# Mutating a nanobody against a Chloroflexota histidine phosphatase family protein

Our target is a histidine phosphatase family protein from Chloroflexota: MGHPAAPGKEPHRWPAHLGEFYAHGSTHHLRIVTQTLLYLTTHAHTQAERSTGSAHWRLSMQGERQAEILAQQSFWAQVNRIILSSEPKTHLTVAPLLALRPLPVTVDARFDELIRPGWVEQYDEQVAQAFANPEEPAGDWEPARAALDRIVAGVADFCTRFAGQTLALVGHGLTLSLYRAHLLGQSHVVMDDWRRLSFAAVALVDPVAGRFLHDFQAVAGALPRGAAPPDLKK

Our starting binder is this nanobody, numbered sequentially along its chain: QLQLVESGGGLVQAGGSMRLSCAASRNIGTSLVGWHRQAPGKQRELVAVIIYDVTYYADSVKGRFTISRDNTKNTVYLQMNSLKVEDTAVYYCAAYDFDDGERYWGQGTQVTVSS

Backbone model:
């Protein structure tokens, strides 16, 4: 039994953004005004703790500032649903936003960071190994291919379930670097791309076409990964 | 469905202290919980938020108000010190439940600060 009211009952309101883009009447030129769009956001900076697994880390003071700045970004007005990983850092990254604006949220563990138990003294070298050999575990870590596959599957699922909506995924540096490389057709993540991927950075993707509309840009001053040791003073 | 009940409001002299409680009908230990307030003729505004062990405060209350959580009682508190007449408002508890993606509001409790 179909629904009684068709979505096209109010066509001029229904395609509210018809004026923003339409090719001169050809549907294959029209990149669907109801096209699913996906914002990708890296979580804000965390305080690393040797005594706990990285999945449980909380935001640093700098990360709290980043989350506040992120909450003020104008793109949130376009977002219909936020997707979070199961890790507290993604929840904490959007907490200032959610305090101000009640957006629907779905938590999904497929978007968790690459699983990496334990503390690694040479973190950048371990990351490089994981990216260079994505089919194999780097030490005890989840293979990078497995992390990529679950992200791709998760995005596909949400794009089906929420077709025509603008989604915002708050994810993690390793997995979003893998997803970015995948969309760009790269066989491996370029290490400098991961290093330059700031915490609290935002990108925009057409997930059906599988391409970036806008690459990652930090919402505050860039805070790159790796290389520089974190400030150990608290 | 999550139910929230505020209590602890009333009349207090300027410079005084008061503690509000927000009791939840079920566990809210992983929920984003906040206190909001609405003064007469003004829009509702955020006062404080707690999520996990992290807190946020509006600038107008920093250093005077403290939000805390007791998960064994499913209760969130707002300790208000050094109260000012401009703190007079109805205070509302709100919780965002990540499991169902919904935000729930309590009924509010009146706080009146007299000079």
């Amino acid at each position: 039994m179909g629904h009684p009211a068709a979505p096209g009952k109010e066509p001029h309101r229904w395609p509210a953004h018809l004026g923003e883009f339409y090719a001169h009447g050809s549907t294959h030129h029209l990149r669907i005004v109801t096209q699913t769009l996906l914002y990708l956001t890296t979580h804000a900076h965390t305080q690393a703790e040797r005594s706990t697994g990285s999945a449980h880390w909380r935001l640093s003071m700098q990360g709290e500032r980043q989350a506040e700045i992120l909450a003020q970004q104008s793109f949130w007005a376009q977002v219909n649903r936020i997707i979070l990983s199961s890790e507290p850092k993604t929840h904490l990254t959007v907490a200032p936003l959610l305090a101000l604006r009640p957006l629907p949220v779905t938590v999904d563990a497929r978007f968790d960071e690459l699983i990496r138990p334990g503390w690694v003294e040479q973190y950048d070298e371990q990351v490089a190994q994981a990216f260079a050999n994505p089919e194999e575990p780097a030490g005890d870590w989840e293979p990078a291919r497995a992390a990529l596959d679950r992200i791709v599957a998760g995005v596909a699922d949400f794009c089906t379930r929420f077709a025509g909506q603008t989604l915002a995924l708050v994810g993690h540096g390793l997995t979003l670097s893998l997803y970015r490389a995948h969309l760009l057709g790269q066989s491996h993540v370029v290490m400098d791309d991961w290093r330059r991927l700031s915490f609290a950075a935002v990108a925009l993707v057409d997930p059906v076409a599988g391409r970036f509309l806008h690459d990652f840009q930090a919402v505050a001053g860039a805070l790159p990964r790796g290389a520089a040791p974190p400030d150990l003073k608290k | 469905q999550l139910q929230l009940v505020e209590s602890g409001g009333g009349l207090v002299q300027a410079g005084g202290s008061m503690r509000l409680s927000c009791a939840a009908s079920r566990n809210i230990g992983t929920s984003l919980v906040g206190w909001h307030r609405q003064a007469p003729g003004k829009q509702r505004e955020l006062v404080a938020v707690i999520i996990y062990d992290v807190t946020y405060y509006a600038d107008s209350v920093k250093g005077r108000f403290t939000i805390s959580r007791d998960n064994t009682k499913n209760t969130v508190y707002l300790q208000m010190n050094s109260l000012k007449v401009e703190d007079t408002a109805v205070y509302y508890c709100a919780a965002y439940d990540f499991d169902d993606g919904e935000r729930y509001w309590g009924q509010g409790t009146q706080v009146t600060v007299s000079s």

Every structure and binding outcome here comes from computation, and none from measurement.

## Serine in place of Val54

In the variant with serine in place of the binder's Val54, in CDR2, predicted recognition of the target is essentially intact. Valine rests against target Leu92, whereas serine only grazes Leu92 and Glu64. Valine's hydrophobic contact therefore seems to add little. The starting design remains our reference, the best design so far.

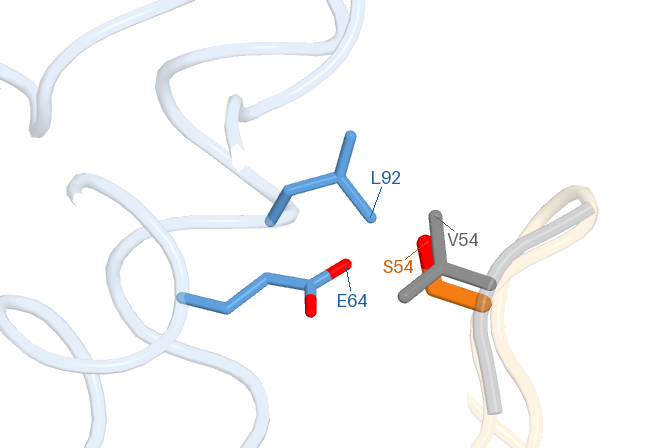
Serine (orange) in place of binder Val54 (gray), with target Glu64 and Leu92 in blue. These views use one predicted model apiece and draw its polar contacts as dashes; the text goes by what most predictions agree on, which may be fewer bonds.

## Leucine in place of Tyr52

With leucine in place of Tyr52, also in CDR2, modelled binding falls far short of the reference. Tyrosine lies against target Arg58, Pro88 and Leu92 and hydrogen bonds to His91. Leucine has neither ring nor hydroxyl, which may be the trouble, but the variant gives us no reliable complex to inspect. We keep tyrosine.

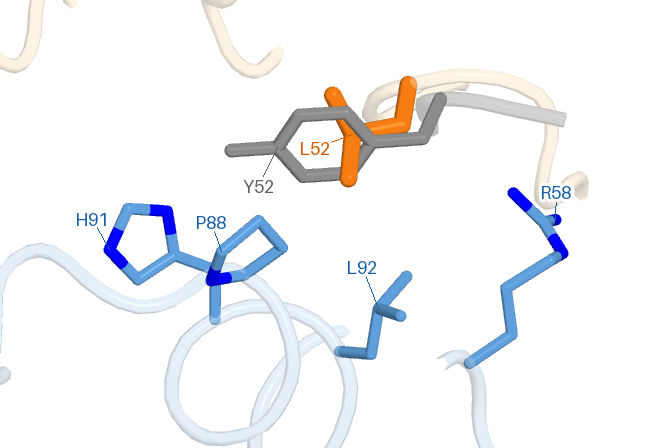
Leucine in place of binder Tyr52, with target Arg58, Pro88, His91 and Leu92.

## Leucine in place of Ile51, tryptophan in place of Tyr56

If the binder's CDR2 is given leucine in place of Ile51 and tryptophan in place of Tyr56, it is expected to bind the target better. Leucine meets the same helical target residues as isoleucine: His91, Leu92 and Ala95. Tryptophan keeps tyrosine's contact with target Pro96 and adds Glu68 and Ala95. Elsewhere, binder Leu32, Leu46 and Val54 pick up target Leu98, Leu100 and Glu64, respectively.

This step alone cannot divide the credit between the mutations. Both go into the new reference.

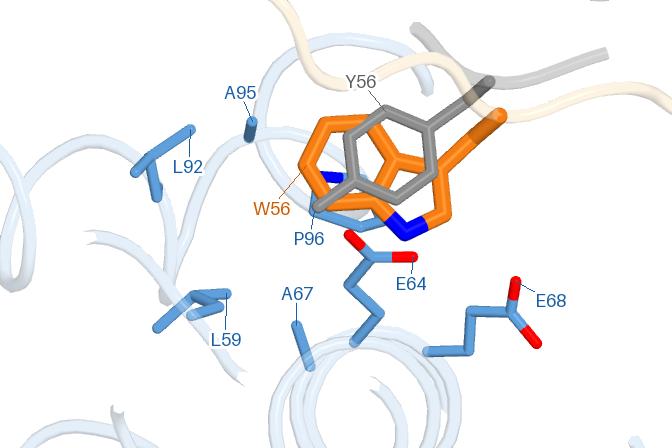
Tryptophan in place of binder Tyr56, with target residues including Glu64, Glu68, Ala95 and Pro96.

## Tryptophan in place of Leu51

Tryptophan in place of the binder's Leu51 is predicted to reduce affinity sharply compared with the reference. Leucine sits against target His91, Leu92 and Ala95, while the variant cannot be placed with confidence. Since isoleucine and leucine both fit here, the indole is probably too bulky. Leucine stays.

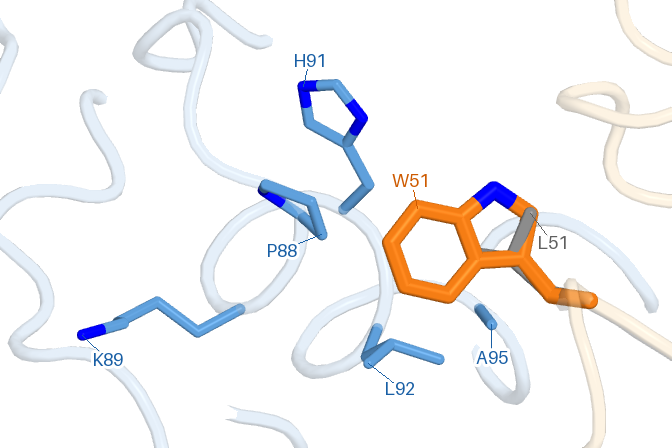
Tryptophan in place of binder Leu51, overlaid on the earlier pose, near target His91, Leu92 and Ala95.

## Tyrosine in place of Leu32

Now we turn to CDR1. In the variant with tyrosine in place of Leu32, predicted recognition is much poorer than in the reference. Leucine touches the target's nonpolar Ala95 and Leu98, and with tyrosine no dependable arrangement emerges. A long, rigid side chain with a polar tip may not fit this patch, so we retain leucine.

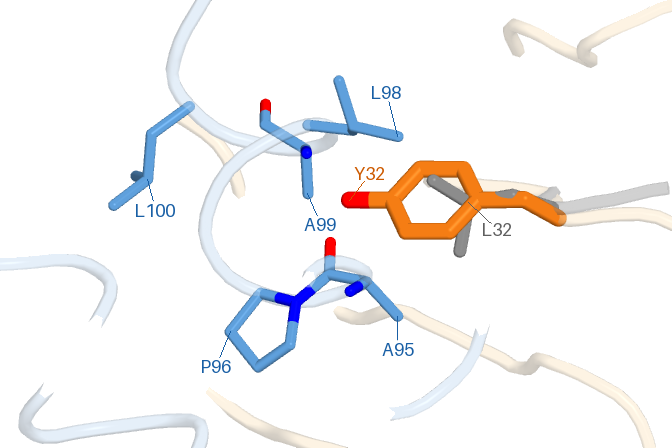
Tyrosine in place of binder Leu32, overlaid on the earlier pose, near target Ala95, Leu98 and Ala99.

## Phenylalanine in place of Tyr52, histidine in place of Trp56

With phenylalanine in place of Tyr52 and histidine in place of Trp56, the nanobody's computed binding greatly underperforms the reference. Before the change, Tyr52 covers target Arg58, Pro88 and Leu92, and Trp56 covers target Glu68, Ala95 and Pro96. Afterward, the binder's position is uncertain. The missing hydroxyl, the smaller ring at 56, or both could be responsible. Neither mutation goes forward.

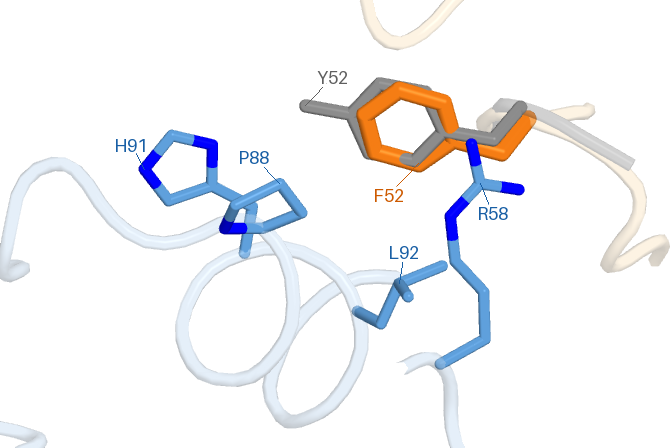
Phenylalanine in place of binder Tyr52, with target Arg58, Pro88, His91 and Leu92.

## Valine in place of Arg103

Give the binder valine in place of Arg103, in CDR3, and it is expected to bind better than the reference. Arginine hydrogen bonds to the backbone of target Ala99 and leans on Pro102. Valine keeps only the proline contact, while binder Trp56 gains a hydrogen bond to the backbone of target Glu64.

A compact, nonpolar side chain may suit that proline better than a long, charged one, even at the cost of a hydrogen bond. This variant becomes the reference.

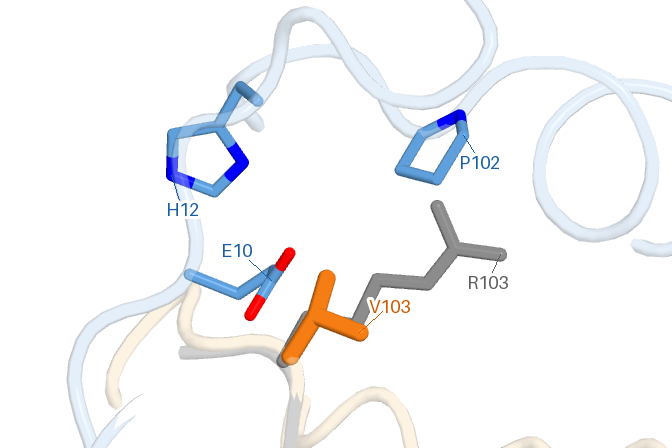
Valine in place of binder Arg103, with the old binder overlaid on the new pose, near target Glu10, His12 and Pro102.

## Tyrosine in place of Trp56

Tyrosine in place of the binder's Trp56 is predicted to lower affinity greatly relative to the reference. Tyrosine still reaches target Glu68 and Pro96, but loses Ala95 and the hydrogen bond to the Glu64 backbone.

This step reverses one half of our earlier pair, and so isolates a contribution from tryptophan, plausibly through its broad ring and NH donor. We keep it.

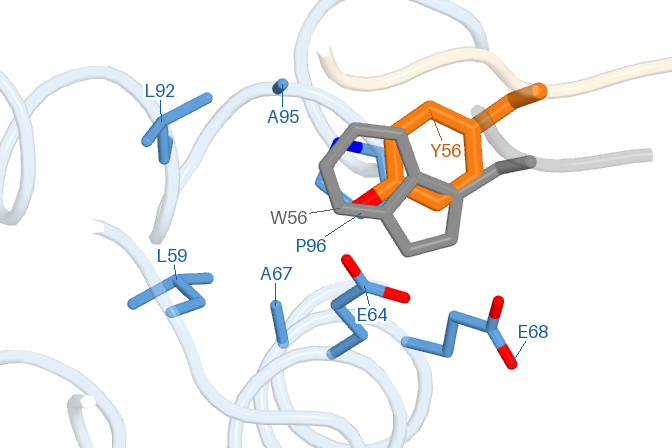
Tyrosine in place of binder Trp56, with target residues including Glu64, Glu68, Ala95 and Pro96.

## Lysine in place of Val103

With lysine in place of the binder's Val103, modelled recognition is far poorer than in the reference. Both side chains touch target Pro102, so that contact does not explain it. Farther away, binder Trp56 loses its hydrogen bond to target Glu64, and binder Phe98 leaves target Leu84. Lysine and arginine both trail valine, suggesting that length or positive charge is unwelcome. Valine stays.

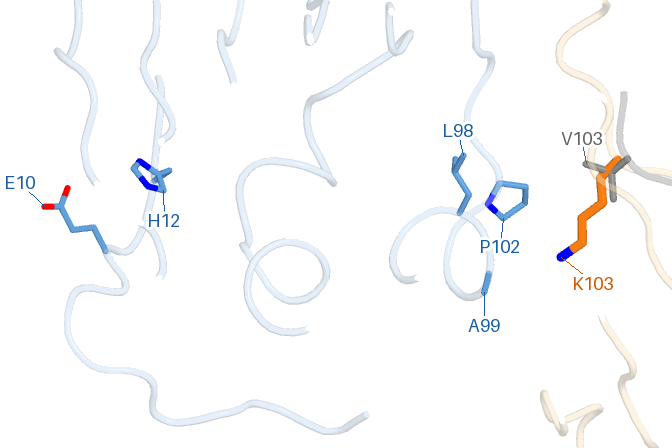
Lysine in place of binder Val103, with target residues including Leu98, Ala99 and Pro102.

## Tryptophan in place of Tyr52, histidine in place of Phe98

With tryptophan in place of Tyr52 and histidine in place of CDR3's Phe98, predicted binding lags far behind the reference. Binder Phe98 normally nestles against target Leu84, His91 and Leu98, and binder Tyr52 against target Arg58, Pro88 and Leu92. The variant yields no trustworthy pose. Tryptophan may crowd its site, or histidine may be too polar for the leucines. We cannot separate the two, and take neither.

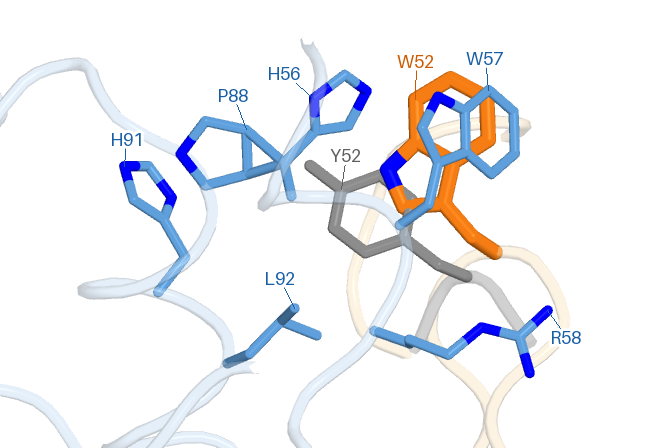
Tryptophan in place of binder Tyr52, with target residues including Arg58, Pro88, His91 and Leu92.

## Threonine in place of Tyr96

If the binder receives threonine in place of Tyr96, in CDR3, it is predicted to bind worse than the reference. Tyrosine contacts target Leu98 and Val105 and hydrogen bonds to the backbone of Leu103 and Val105. Threonine merely brushes Val105, and the binder shifts. It appears too short to do tyrosine's job, so the reference stands.

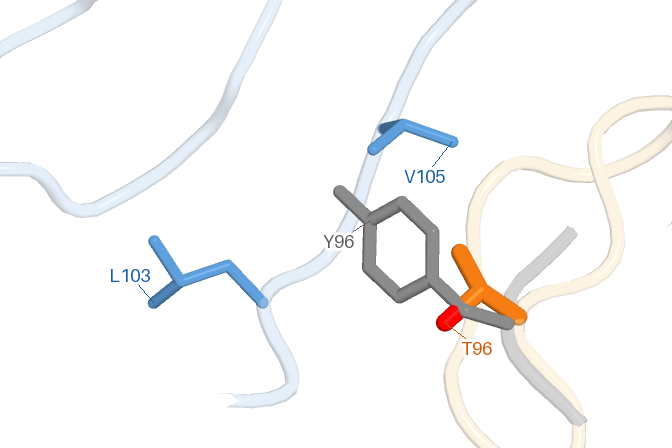
Threonine in place of binder Tyr96, with the old binder overlaid on the new pose, near target Leu103 and Val105.

## Lysine in place of Trp56

Lysine in place of the binder's Trp56 is predicted to reduce affinity steeply against the reference. You might expect it to pair with target Glu64 or Glu68, yet it only skims Glu68. The hydrogen bond to Glu64 and the packing against target Ala95 and Pro96 vanish, and the binder moves. Opposite charge seems a poor substitute for the indole, which we retain.

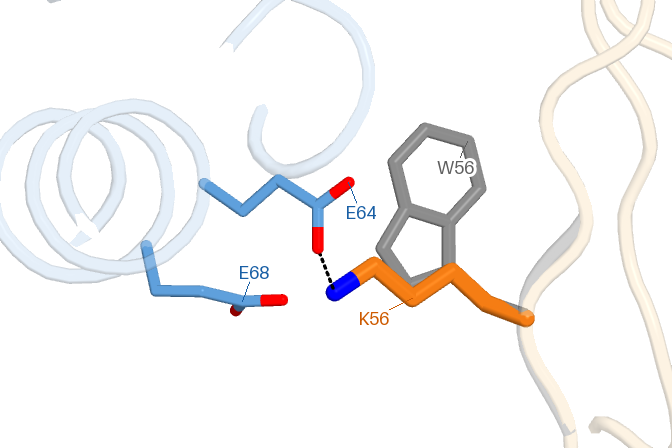
Lysine in place of binder Trp56, with the old binder overlaid on the new pose, near target Glu64 and Glu68.

## Asparagine in place of Tyr96

In the variant with asparagine in place of the binder's Tyr96, computed recognition is poorer than in the reference. Asparagine preserves the hydrogen bond to the backbone of target Leu103, but gives up Leu98 and Val105, and the pose changes. Together with threonine, this suggests that a small polar group cannot replace the ring's reach and packing. Tyrosine remains.

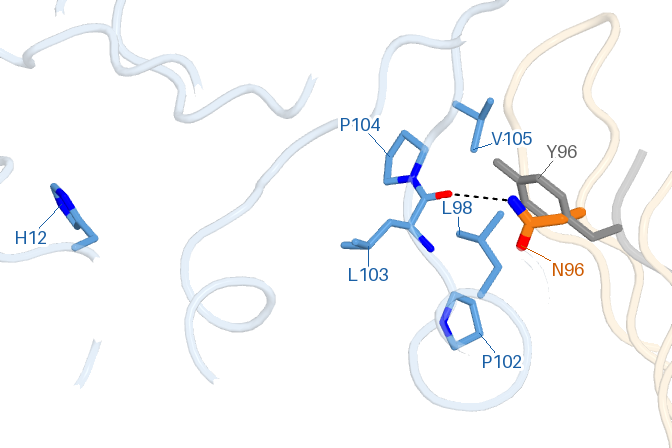
Asparagine in place of binder Tyr96, with target residues including Leu98, Leu103 and Val105.

## Asparagine in place of Val54

With asparagine in place of the binder's Val54, predicted binding far outperforms the reference. Valine simply touches target Glu64 and Leu92. Asparagine keeps both contacts, adds Leu59, and hydrogen bonds to the Leu59 backbone and the Glu64 side chain. The backbone of binder Thr55 also bonds to target Glu64, while binder Trp56 trades target Glu68 for Leu59.

Recall that serine made little difference here, though in the starting background. The benefit probably comes from the amide's reach and geometry more than from polarity alone. We carry this mutation forward.

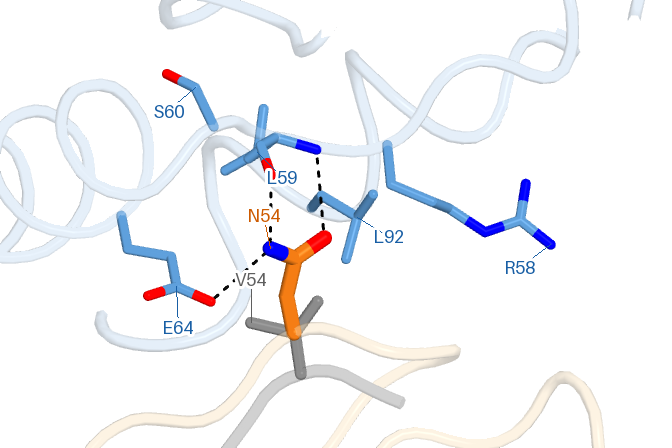
Asparagine in place of binder Val54, with target residues including Leu59, Glu64 and Leu92.

## Leu51, Asn54, Trp56 and Val103 together

The best design in the series combines these four mutations and is predicted to bind far better than the start: QLQLVESGGGLVQAGGSMRLSCAASRNIGTSLVGWHRQAPGKQRELVAVILYDNTWYADSVKGRFTISRDNTKNTVYLQMNSLKVEDTAVYYCAAYDFDDGEVYWGQGTQVTVSS

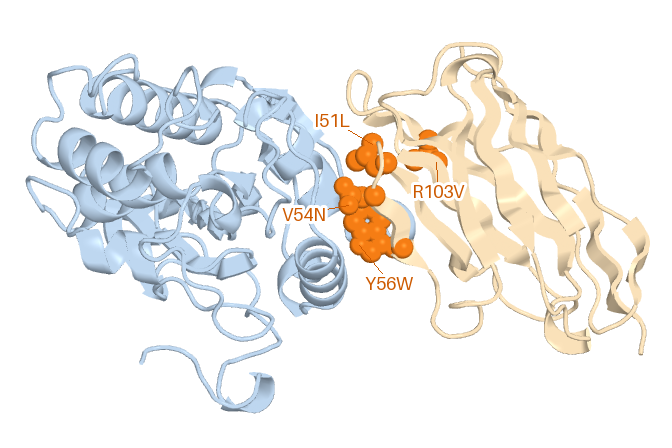
The whole final complex, with the target pale blue, the binder pale orange and the side chains that differ from the start as orange spheres.

So what does this target want? In the binder's CDR2, the predictions favor a medium aliphatic side chain at 51 against the target helix, and tyrosine at 52 over target Arg58, Pro88 and Leu92. They favor asparagine at 54, bonding to target Leu59 and Glu64, and tryptophan at 56, spanning target Glu64, Ala95 and Pro96.

Around target Leu98, they favor the binder's Leu32 and Tyr96, the latter also bonding to exposed target backbone. Binder Phe98 adds hydrophobic packing there, although it is never varied alone. At binder position 103, they prefer a small, nonpolar valine beside target Pro102.

The same predictions advise against bulky aromatics at binder positions 32 and 51, leucine at 52, tyrosine or lysine at 56, short polar side chains at 96, and long, positively charged ones at 103.